# Mutational analysis of a minibinder against a DUF2095 domain-containing protein

The target was a DUF2095 domain-containing protein from Thermoprotei.

Target sequence: MPDKVITTLLSDLEKLFRYALAHCEYVCPERRDPETCIIMSILSKKFGIKLPCEEDYGEFKRETFEKLIKEIEIRRGKKIDEVIRELEKNGYKSLQDQIDHNDAIFAVEVLRAYDKRKLLSEEKEKE

Starting binder sequence: PINFEKMTHAELLKMFAKSMQKFLDVIEELEEVAEDEEEDEEEEELIDELIEEIEEIYQILSEIITPMIKKKKQ

Here is the predicted structure of the unmutated complex.
């Protein structure tokens, strides 16, 4: 009987996830939370339902944000920490500066959140 | 008690995501117990406890969804 209960619970969870996707569209333009986004990406893959933000970034996964950081570093000729520091110090001279600053901060925060989740998972295994 | 109606969309989504993660964690534990072919009274009690925990999390998720729907209409 646990199999039937588990199937029903997963179906209920999928319904709730679909409601949350609509709010992802409202939250993403205003303020993005990396940890929440990672959890939503896990649910997205479990239920096979694409996140709205994947239209802009491509698949929401660690590698996507690693590539984004590399692209910014290549374009600007500087390491990502230096890019962020300079943009915060000097401000923006172009739309590209605004885009690069926002993308760099988010990508670094997402990678930090992935690292934090990996550490917590490893600590749970050691008990 | 938490007043979800005073929370912003971002706060509601964050709390929703955390509750969904707990839901998945409990389902995973239930799946592990269900794979054990030896079911005794202690396992039946654990299954019942896990189902009760899931019902509590589902109630929280439902309470979070209600104000999310209201804010969307505004």
């Amino acid at each position: 009987m646990p199999d039937k209960v588990i199937t029903t619970l997963l179906s209920d969870l999928e319904k709730l996830f679909r409601y949350a996707l609509a709010h992802c569209e409202y939250v993403c333009p205003e303020r993005r939370d990396p940890e929440t986004c990672i959890i939503m990406s896990i649910l997205s893959k479990k239920f096979g339902i694409k996140l709205p933000c994947e239209e802009d970034y491509g698949e929401f996964k660690r590698e996507t944000f690693e590539k984004l950081i590399k692209e910014i570093e290549i374009r600007r000729g500087k390491k990502i920490d230096e890019v962020i520091r300079e943009l915060e110090k000097n401000g923006y001279k172009s739309l590209q500066d605004q885009i690069d600053h926002n993308d760099a901060i988010f990508a670094v925060e997402v990678l930090r959140a992935y690292d934090k989740r990996k550490l917590l998972s490893e600590e749970k295994e050691k008990e | 008690p938490i007043n979800f109606e005073k929370m912003t969309h971002a706060e509601l989504l964050k709390m929703f995501a955390k509750s969904m993660q707990k839901f998945l964690d409990v389902i995973e534990e239930l799946e592990e117990v269900a794979e054990d072919e030896e079911e005794d009274e202690e396992e039946e009690e654990l299954i019942d406890e896990l189902i009760e925990e899931i019902e509590e999390i589902y109630q929280i998720l439902s309470e979070i969804i209600t104000p999310m729907i209201k804010k969307k209409k505004q």

All structures were model-generated, and all binding effects were predicted from them rather than measured.

## 1. A10R

In the starting binder, A10 on helix 1 only grazed target V27. Following A10R, the binder was predicted to bind less tightly. The variant could not be placed reliably, so poor accommodation of the long, charged arginine was only a possible cause. The starting sequence remained the working design.

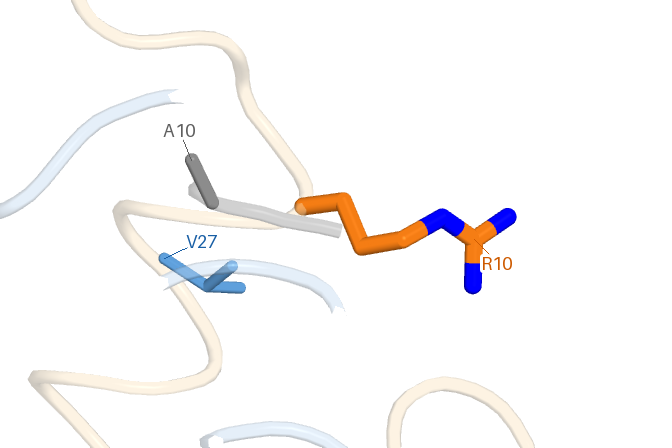
A10R overlaid on the earlier pose near target V27, with the old side chain gray, the new one orange and target residues blue. Throughout, dashed lines are the polar contacts of just the one model drawn; some don't hold up in repeat predictions, and the text doesn't count them.

## 2. L13H, I65K and I69D

Binder L13 on helix 1 lay against target C24, T36 and M40. On helix 2, I65 touched target L16 and Y19, and I69 also met Y19. Together, the three mutations yielded a tighter predicted binder, which became the working design.

H13 hydrogen-bonded to the backbone of target A20 and contacted target A20, H23, V27 and T36, while K65 only brushed Y19 and D69 had no stable partner. The new hydrogen bond may have offset the lost nonpolar contacts, but no mutation was tested alone.

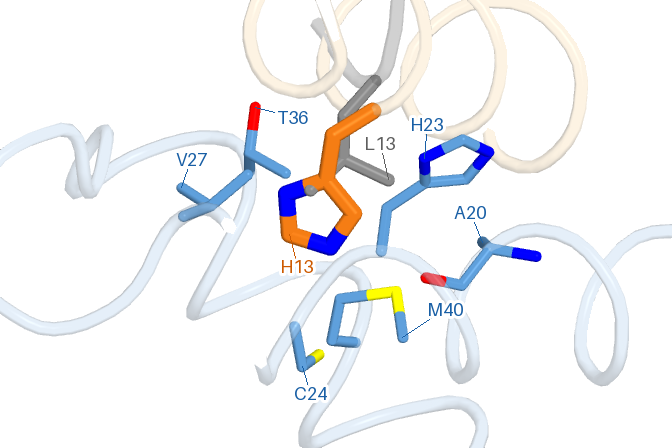
L13H among target A20, H23, C24, V27, T36 and M40.

## 3. H13T and A34Y

Binder H13 bonded to the backbone of target A20, and A34, farther along helix 1, touched target P2. Introduced into the working design, H13T and A34Y produced a large loss in predicted binding and were discarded. No dependable pose emerged. Threonine may have been too short to replace histidine, or tyrosine too bulky beside P2.

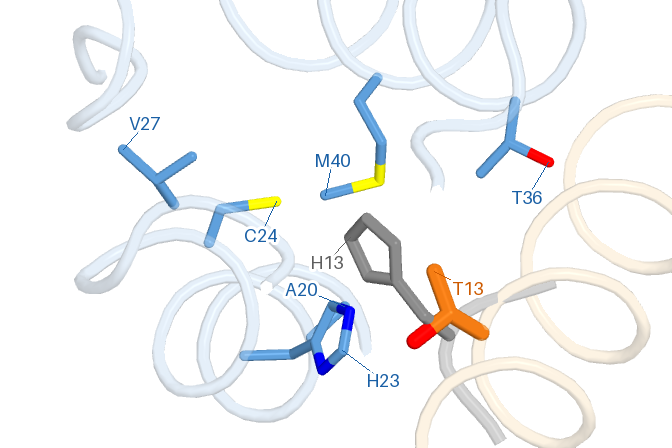
H13T with target A20, H23, C24, V27, T36 and M40.

## 4. L12A, A17V and E31R

On helix 1, L12 contacted target H23, A17 met target T36 and I39, and E31 rested on target I6. Once L12A, A17V and E31R were made, the modelled interaction was severely undermined, and the set was dropped. Without a credible pose, the loss could not be assigned to the truncation, the added branching or the charge reversal.

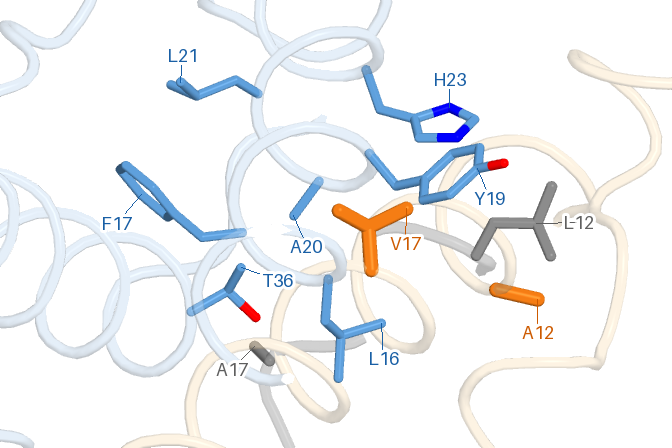
A17V and L12A overlaid on the earlier pose, near target residues including A20, H23 and T36.

## 5. F16K

Binder F16 on helix 1 nestled against target L16, Y19, A20 and H23. Following F16K, the binder was expected to bind far less tightly, so phenylalanine was retained. The new contacts were uncertain, but lysine probably sacrificed aromatic packing and brought a charge onto a largely nonpolar surface.

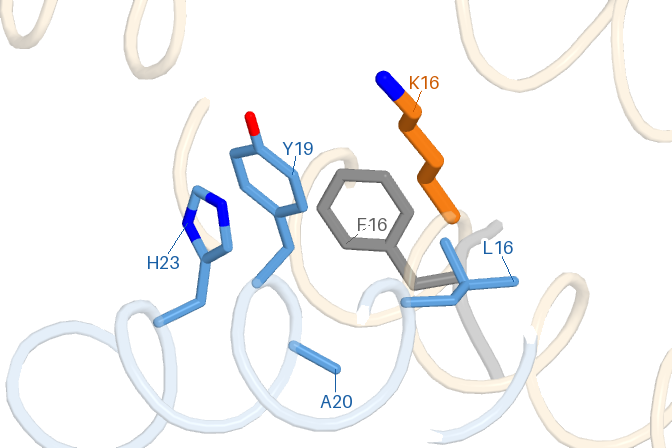
F16K overlaid on the earlier pose beside target L16, Y19, A20 and H23.

## 6. L30S and A34L

Binder L30 and A34 touched I6 and P2, respectively, near the target's N terminus. Applying L30S and A34L yielded a much looser predicted binder, and neither was kept. The complex could not be modelled with confidence. Serine may have given up hydrophobic contact with I6, while leucine, like tyrosine earlier, may have crowded P2.

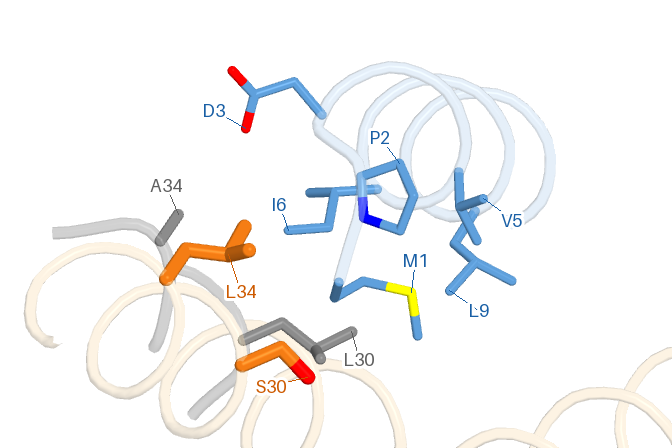
A34L and L30S near target residues including P2, V5, I6 and L9.

## 7. A10G, A17L and E43Y

Binder A10 grazed target V27 and R31, A17 contacted target T36 and I39, and E43 on helix 2 had no lasting contact. Introducing A10G, A17L and E43Y produced a loss in computed binding, leaving the working design unchanged.

L17 additionally reached target M40, whereas G10 and Y43 made no steady contact. The pose shifted, and binder K14 and K18 formed salt bridges with target E35, but H13 lost its hydrogen bond. Leucine's bulk or glycine's flexibility may have disturbed the seating of helix 1.

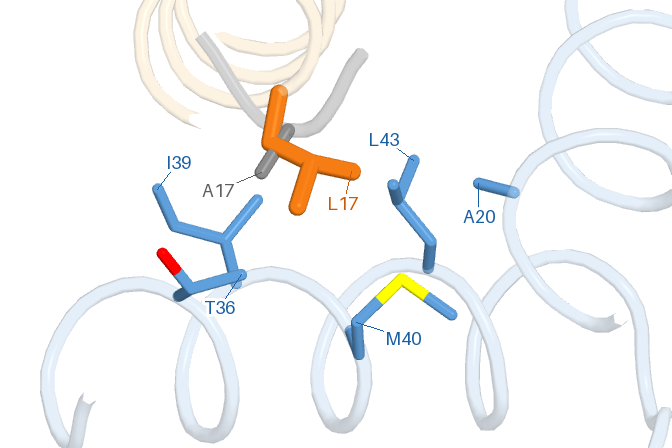
A17L with target A20, T36, I39, M40 and L43.

## 8. F16L, A17E and L61Y

Binder F16 covered target L16, Y19, A20 and H23, A17 faced target T36 and I39, and L61 on helix 2 touched target L16. With F16L, A17E and L61Y in place, the predicted interaction was greatly weakened, and the variant was rejected. No reliable pose was found. Loss of the ring, a charge beside I39 and crowding at position 61 were all plausible causes.

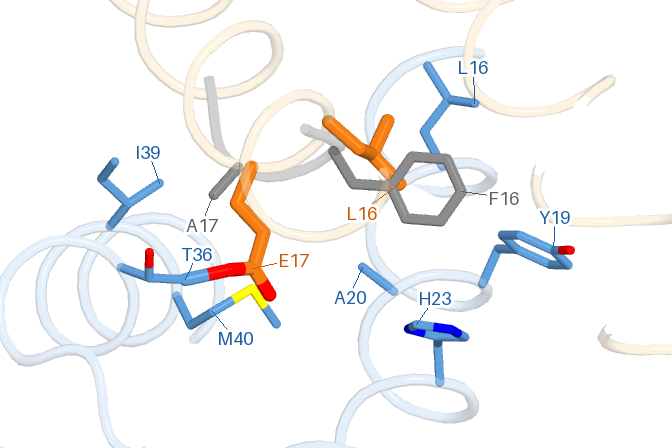
F16L and A17E with target L16, Y19, A20, H23, T36, I39 and M40.

## 9. F16I, Q21L and E29P

On helix 1, F16 occupied the patch around target Y19, Q21 hydrogen-bonded to target R117, and E29 skimmed target K124. Following F16I, Q21L and E29P, binding was predicted to be far weaker, and none was carried forward.

In a shifted pose, I16 retained only target L16 and Y19, L21 touched target I39 without the hydrogen bond, and P29 had no stable contact. Proline may also have distorted the helix, although these effects were not separated.

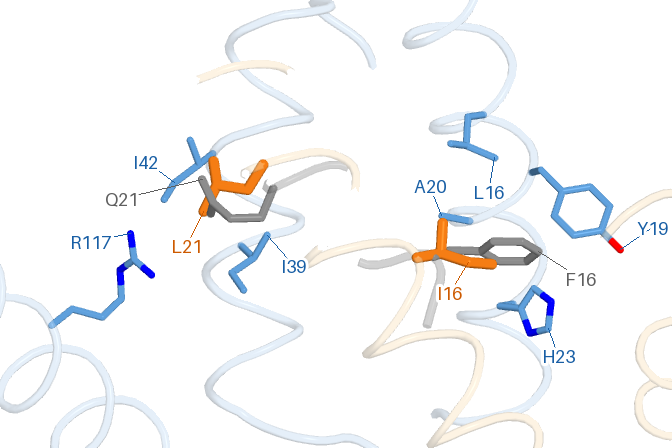
F16I and Q21L with target L16, Y19, A20, H23, I39, I42 and R117.

## 10. M20A

Binder M20, midway along helix 1, contacted target L13, L16, F17, A20 and L43. Applied alone, M20A yielded a tighter predicted binder and entered the working design.

The alanine only brushed target L13, L16 and L43, and binder H13 lost its hydrogen bond, while Q21 gained target I39 and I27 gained target L13. These contacts did not clearly explain the gain. A smaller side chain may have let the helix settle more comfortably.

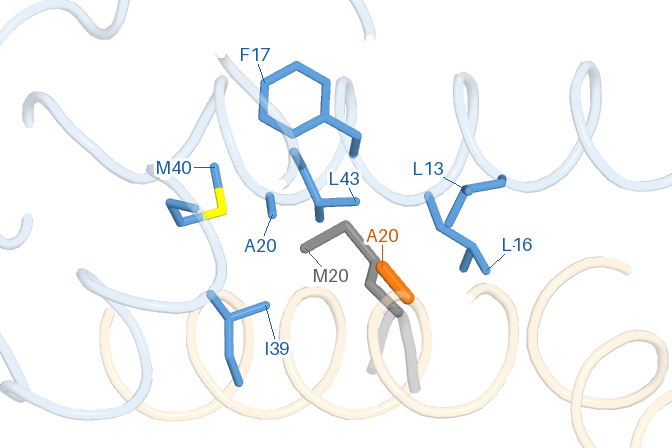
M20A facing target L13, L16, F17, A20, I39, M40 and L43.

## 11. S62Y

Binder S62 on helix 2 made no persistent target contact. Introduced into the working design, S62Y produced a loss in predicted binding and was not kept. Tyrosine likewise found no partner, and binder I51 gained contact with target L9, so the contacts left the loss unexplained.

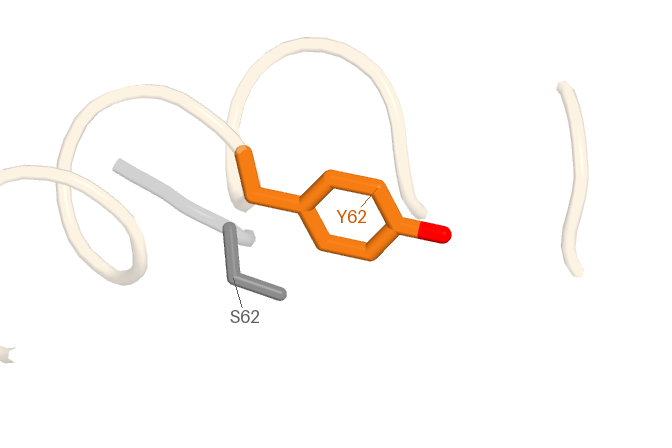
S62Y with the old binder overlaid on the new pose and no target residue near enough to draw.

## 12. F16D and E31D

Binder F16 now lay against target Y19, A20 and H23, and E31 against target I6. Once both became aspartate, the computed interaction was sharply undermined, and the pair was discarded. The pose was unresolved, but the result resembled F16K, consistent with a need for the ring at position 16. A contribution from E31D remained possible.

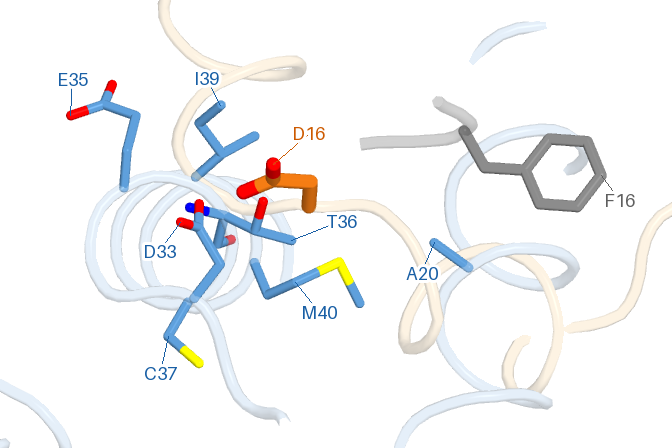
F16D overlaid on the earlier pose, with target residues including A20, T36, I39 and M40.

## 13. H9F, H13Y and F23M

On helix 1, H9 hydrogen-bonded to target H23 and touched Y26. Binder H13 contacted target A20, H23, C24, V27 and T36, and F23 covered target L9, D12, L13 and L16. Following H9F, H13Y and F23M, the binder was predicted to bind much less tightly, and the working design stood.

F9 touched target H23, Y26 and V27 but could not hydrogen-bond, Y13 reached target M40, and M23 kept only target L9 and L13. Binder F16 exchanged target Y19 and H23 for F17, M40 and L43. The missing bond or this repacking may have been responsible.

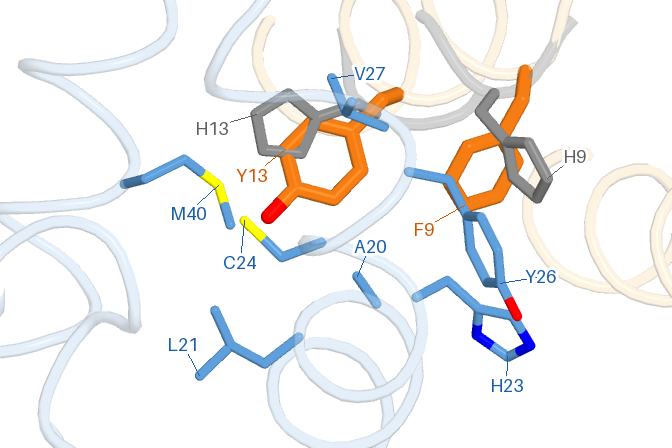
H13Y and H9F with target A20, L21, H23, C24, Y26, V27 and M40.

## 14. A17V and K72L

Binder A17 touched target I39 and M40, while K72, near the end of helix 2, had no steady partner. Applied together, A17V and K72L yielded a tighter predicted binder, and both were carried forward.

V17 contacted target T36, I39 and M40, L72 reached target H23 and Y26, and binder H13 recovered its hydrogen bond. Either mutation could have helped by adding nonpolar contact. The result suggested that the loss in variant 4 arose from valine's companion mutations or its different background.

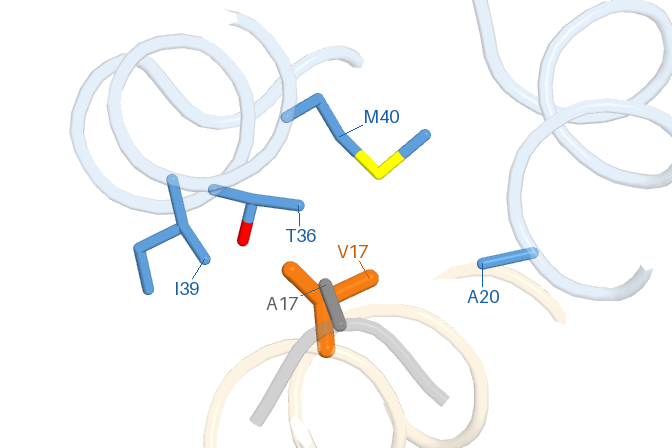
A17V beside target A20, T36, I39 and M40.

## 15. L30W and L72Y

Binder L30 rested on target I6, and L72 on target H23 and Y26. Introducing L30W and L72Y produced a large loss in modelled binding, so both leucines stayed. No trustworthy pose resulted. Either site may have fitted leucine's shape better than a broad aromatic ring.

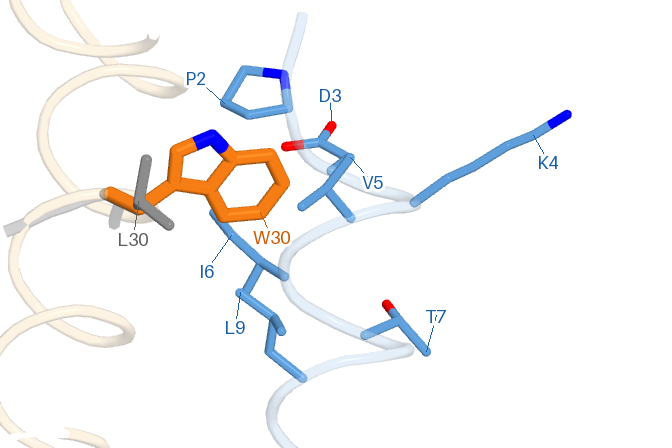
L30W overlaid on the earlier pose, near target residues including P2, V5, I6 and L9.

## 16. H13M and F23Y

Binder H13 bonded to the backbone of target A20 and also touched H23, C24 and V27, while F23 contacted target L9, L13 and L16. Once H13M and F23Y were made, the predicted interaction was strengthened, and both joined the working design.

M13 lay against target A20, H23 and T36, indicating that histidine's hydrogen bond was dispensable. Y23 kept target L9 and L13 and hydrogen-bonded to the L9 backbone. Binder K14 also gained a salt bridge with target E35, and D69 a hydrogen bond to target H23. Methionine's adaptable shape, tyrosine's hydroxyl or both may have contributed.

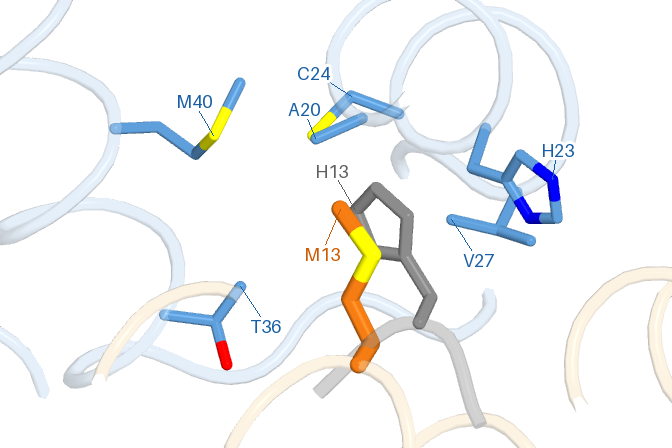
H13M among target A20, H23, C24, V27, T36 and M40.

## Final design and target preferences

Variant 16 was the best design overall, with far better predicted binding than the start. It carried L13M, A17V, M20A, F23Y, I65K, I69D and K72L.

Final binder sequence: PINFEKMTHAELMKMFVKSAQKYLDVIEELEEVAEDEEEDEEEEELIDELIEEIEEIYQILSEIKTPMDKKLKQ

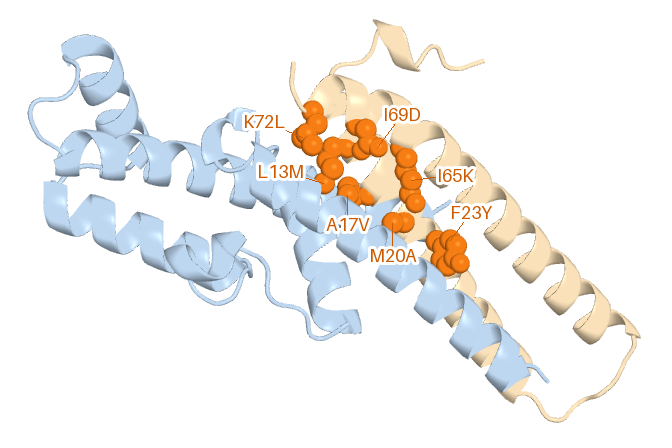
The final complex, with the target pale blue, the binder pale orange and side chains that differ from the start as orange spheres.

The predictions favored a largely nonpolar face on helix 1, with phenylalanine at position 16 against target L16, Y19 and A20, and a small residue at position 20. Single mutations supported both preferences. Combined mutations favored flexible methionine at 13, compact valine at 17 and tyrosine at 23. Binder L24, I27, L30, E31 and A34 extended this face toward the target's N terminus, while I54, Y58 and L61 on helix 2 covered target L9 and L16, and M68 and L72 met target H23.

Polar contacts bordered this modelled core. Binder H9 and D69 hydrogen-bonded to target H23, K65 and D69 engaged target Y19, Q21 bonded to target R117, and K14 and K18 paired with target E35.

The predictions disfavored replacing F16, especially with a charged residue, and placing arginine at 10 or tyrosine at 62. With less certainty, because the mutations came in groups, they also disfavored bulk at 34, serine or tryptophan at 30, leucine or glutamate at 17, loss of the H9 hydrogen bond, and proline within helix 1.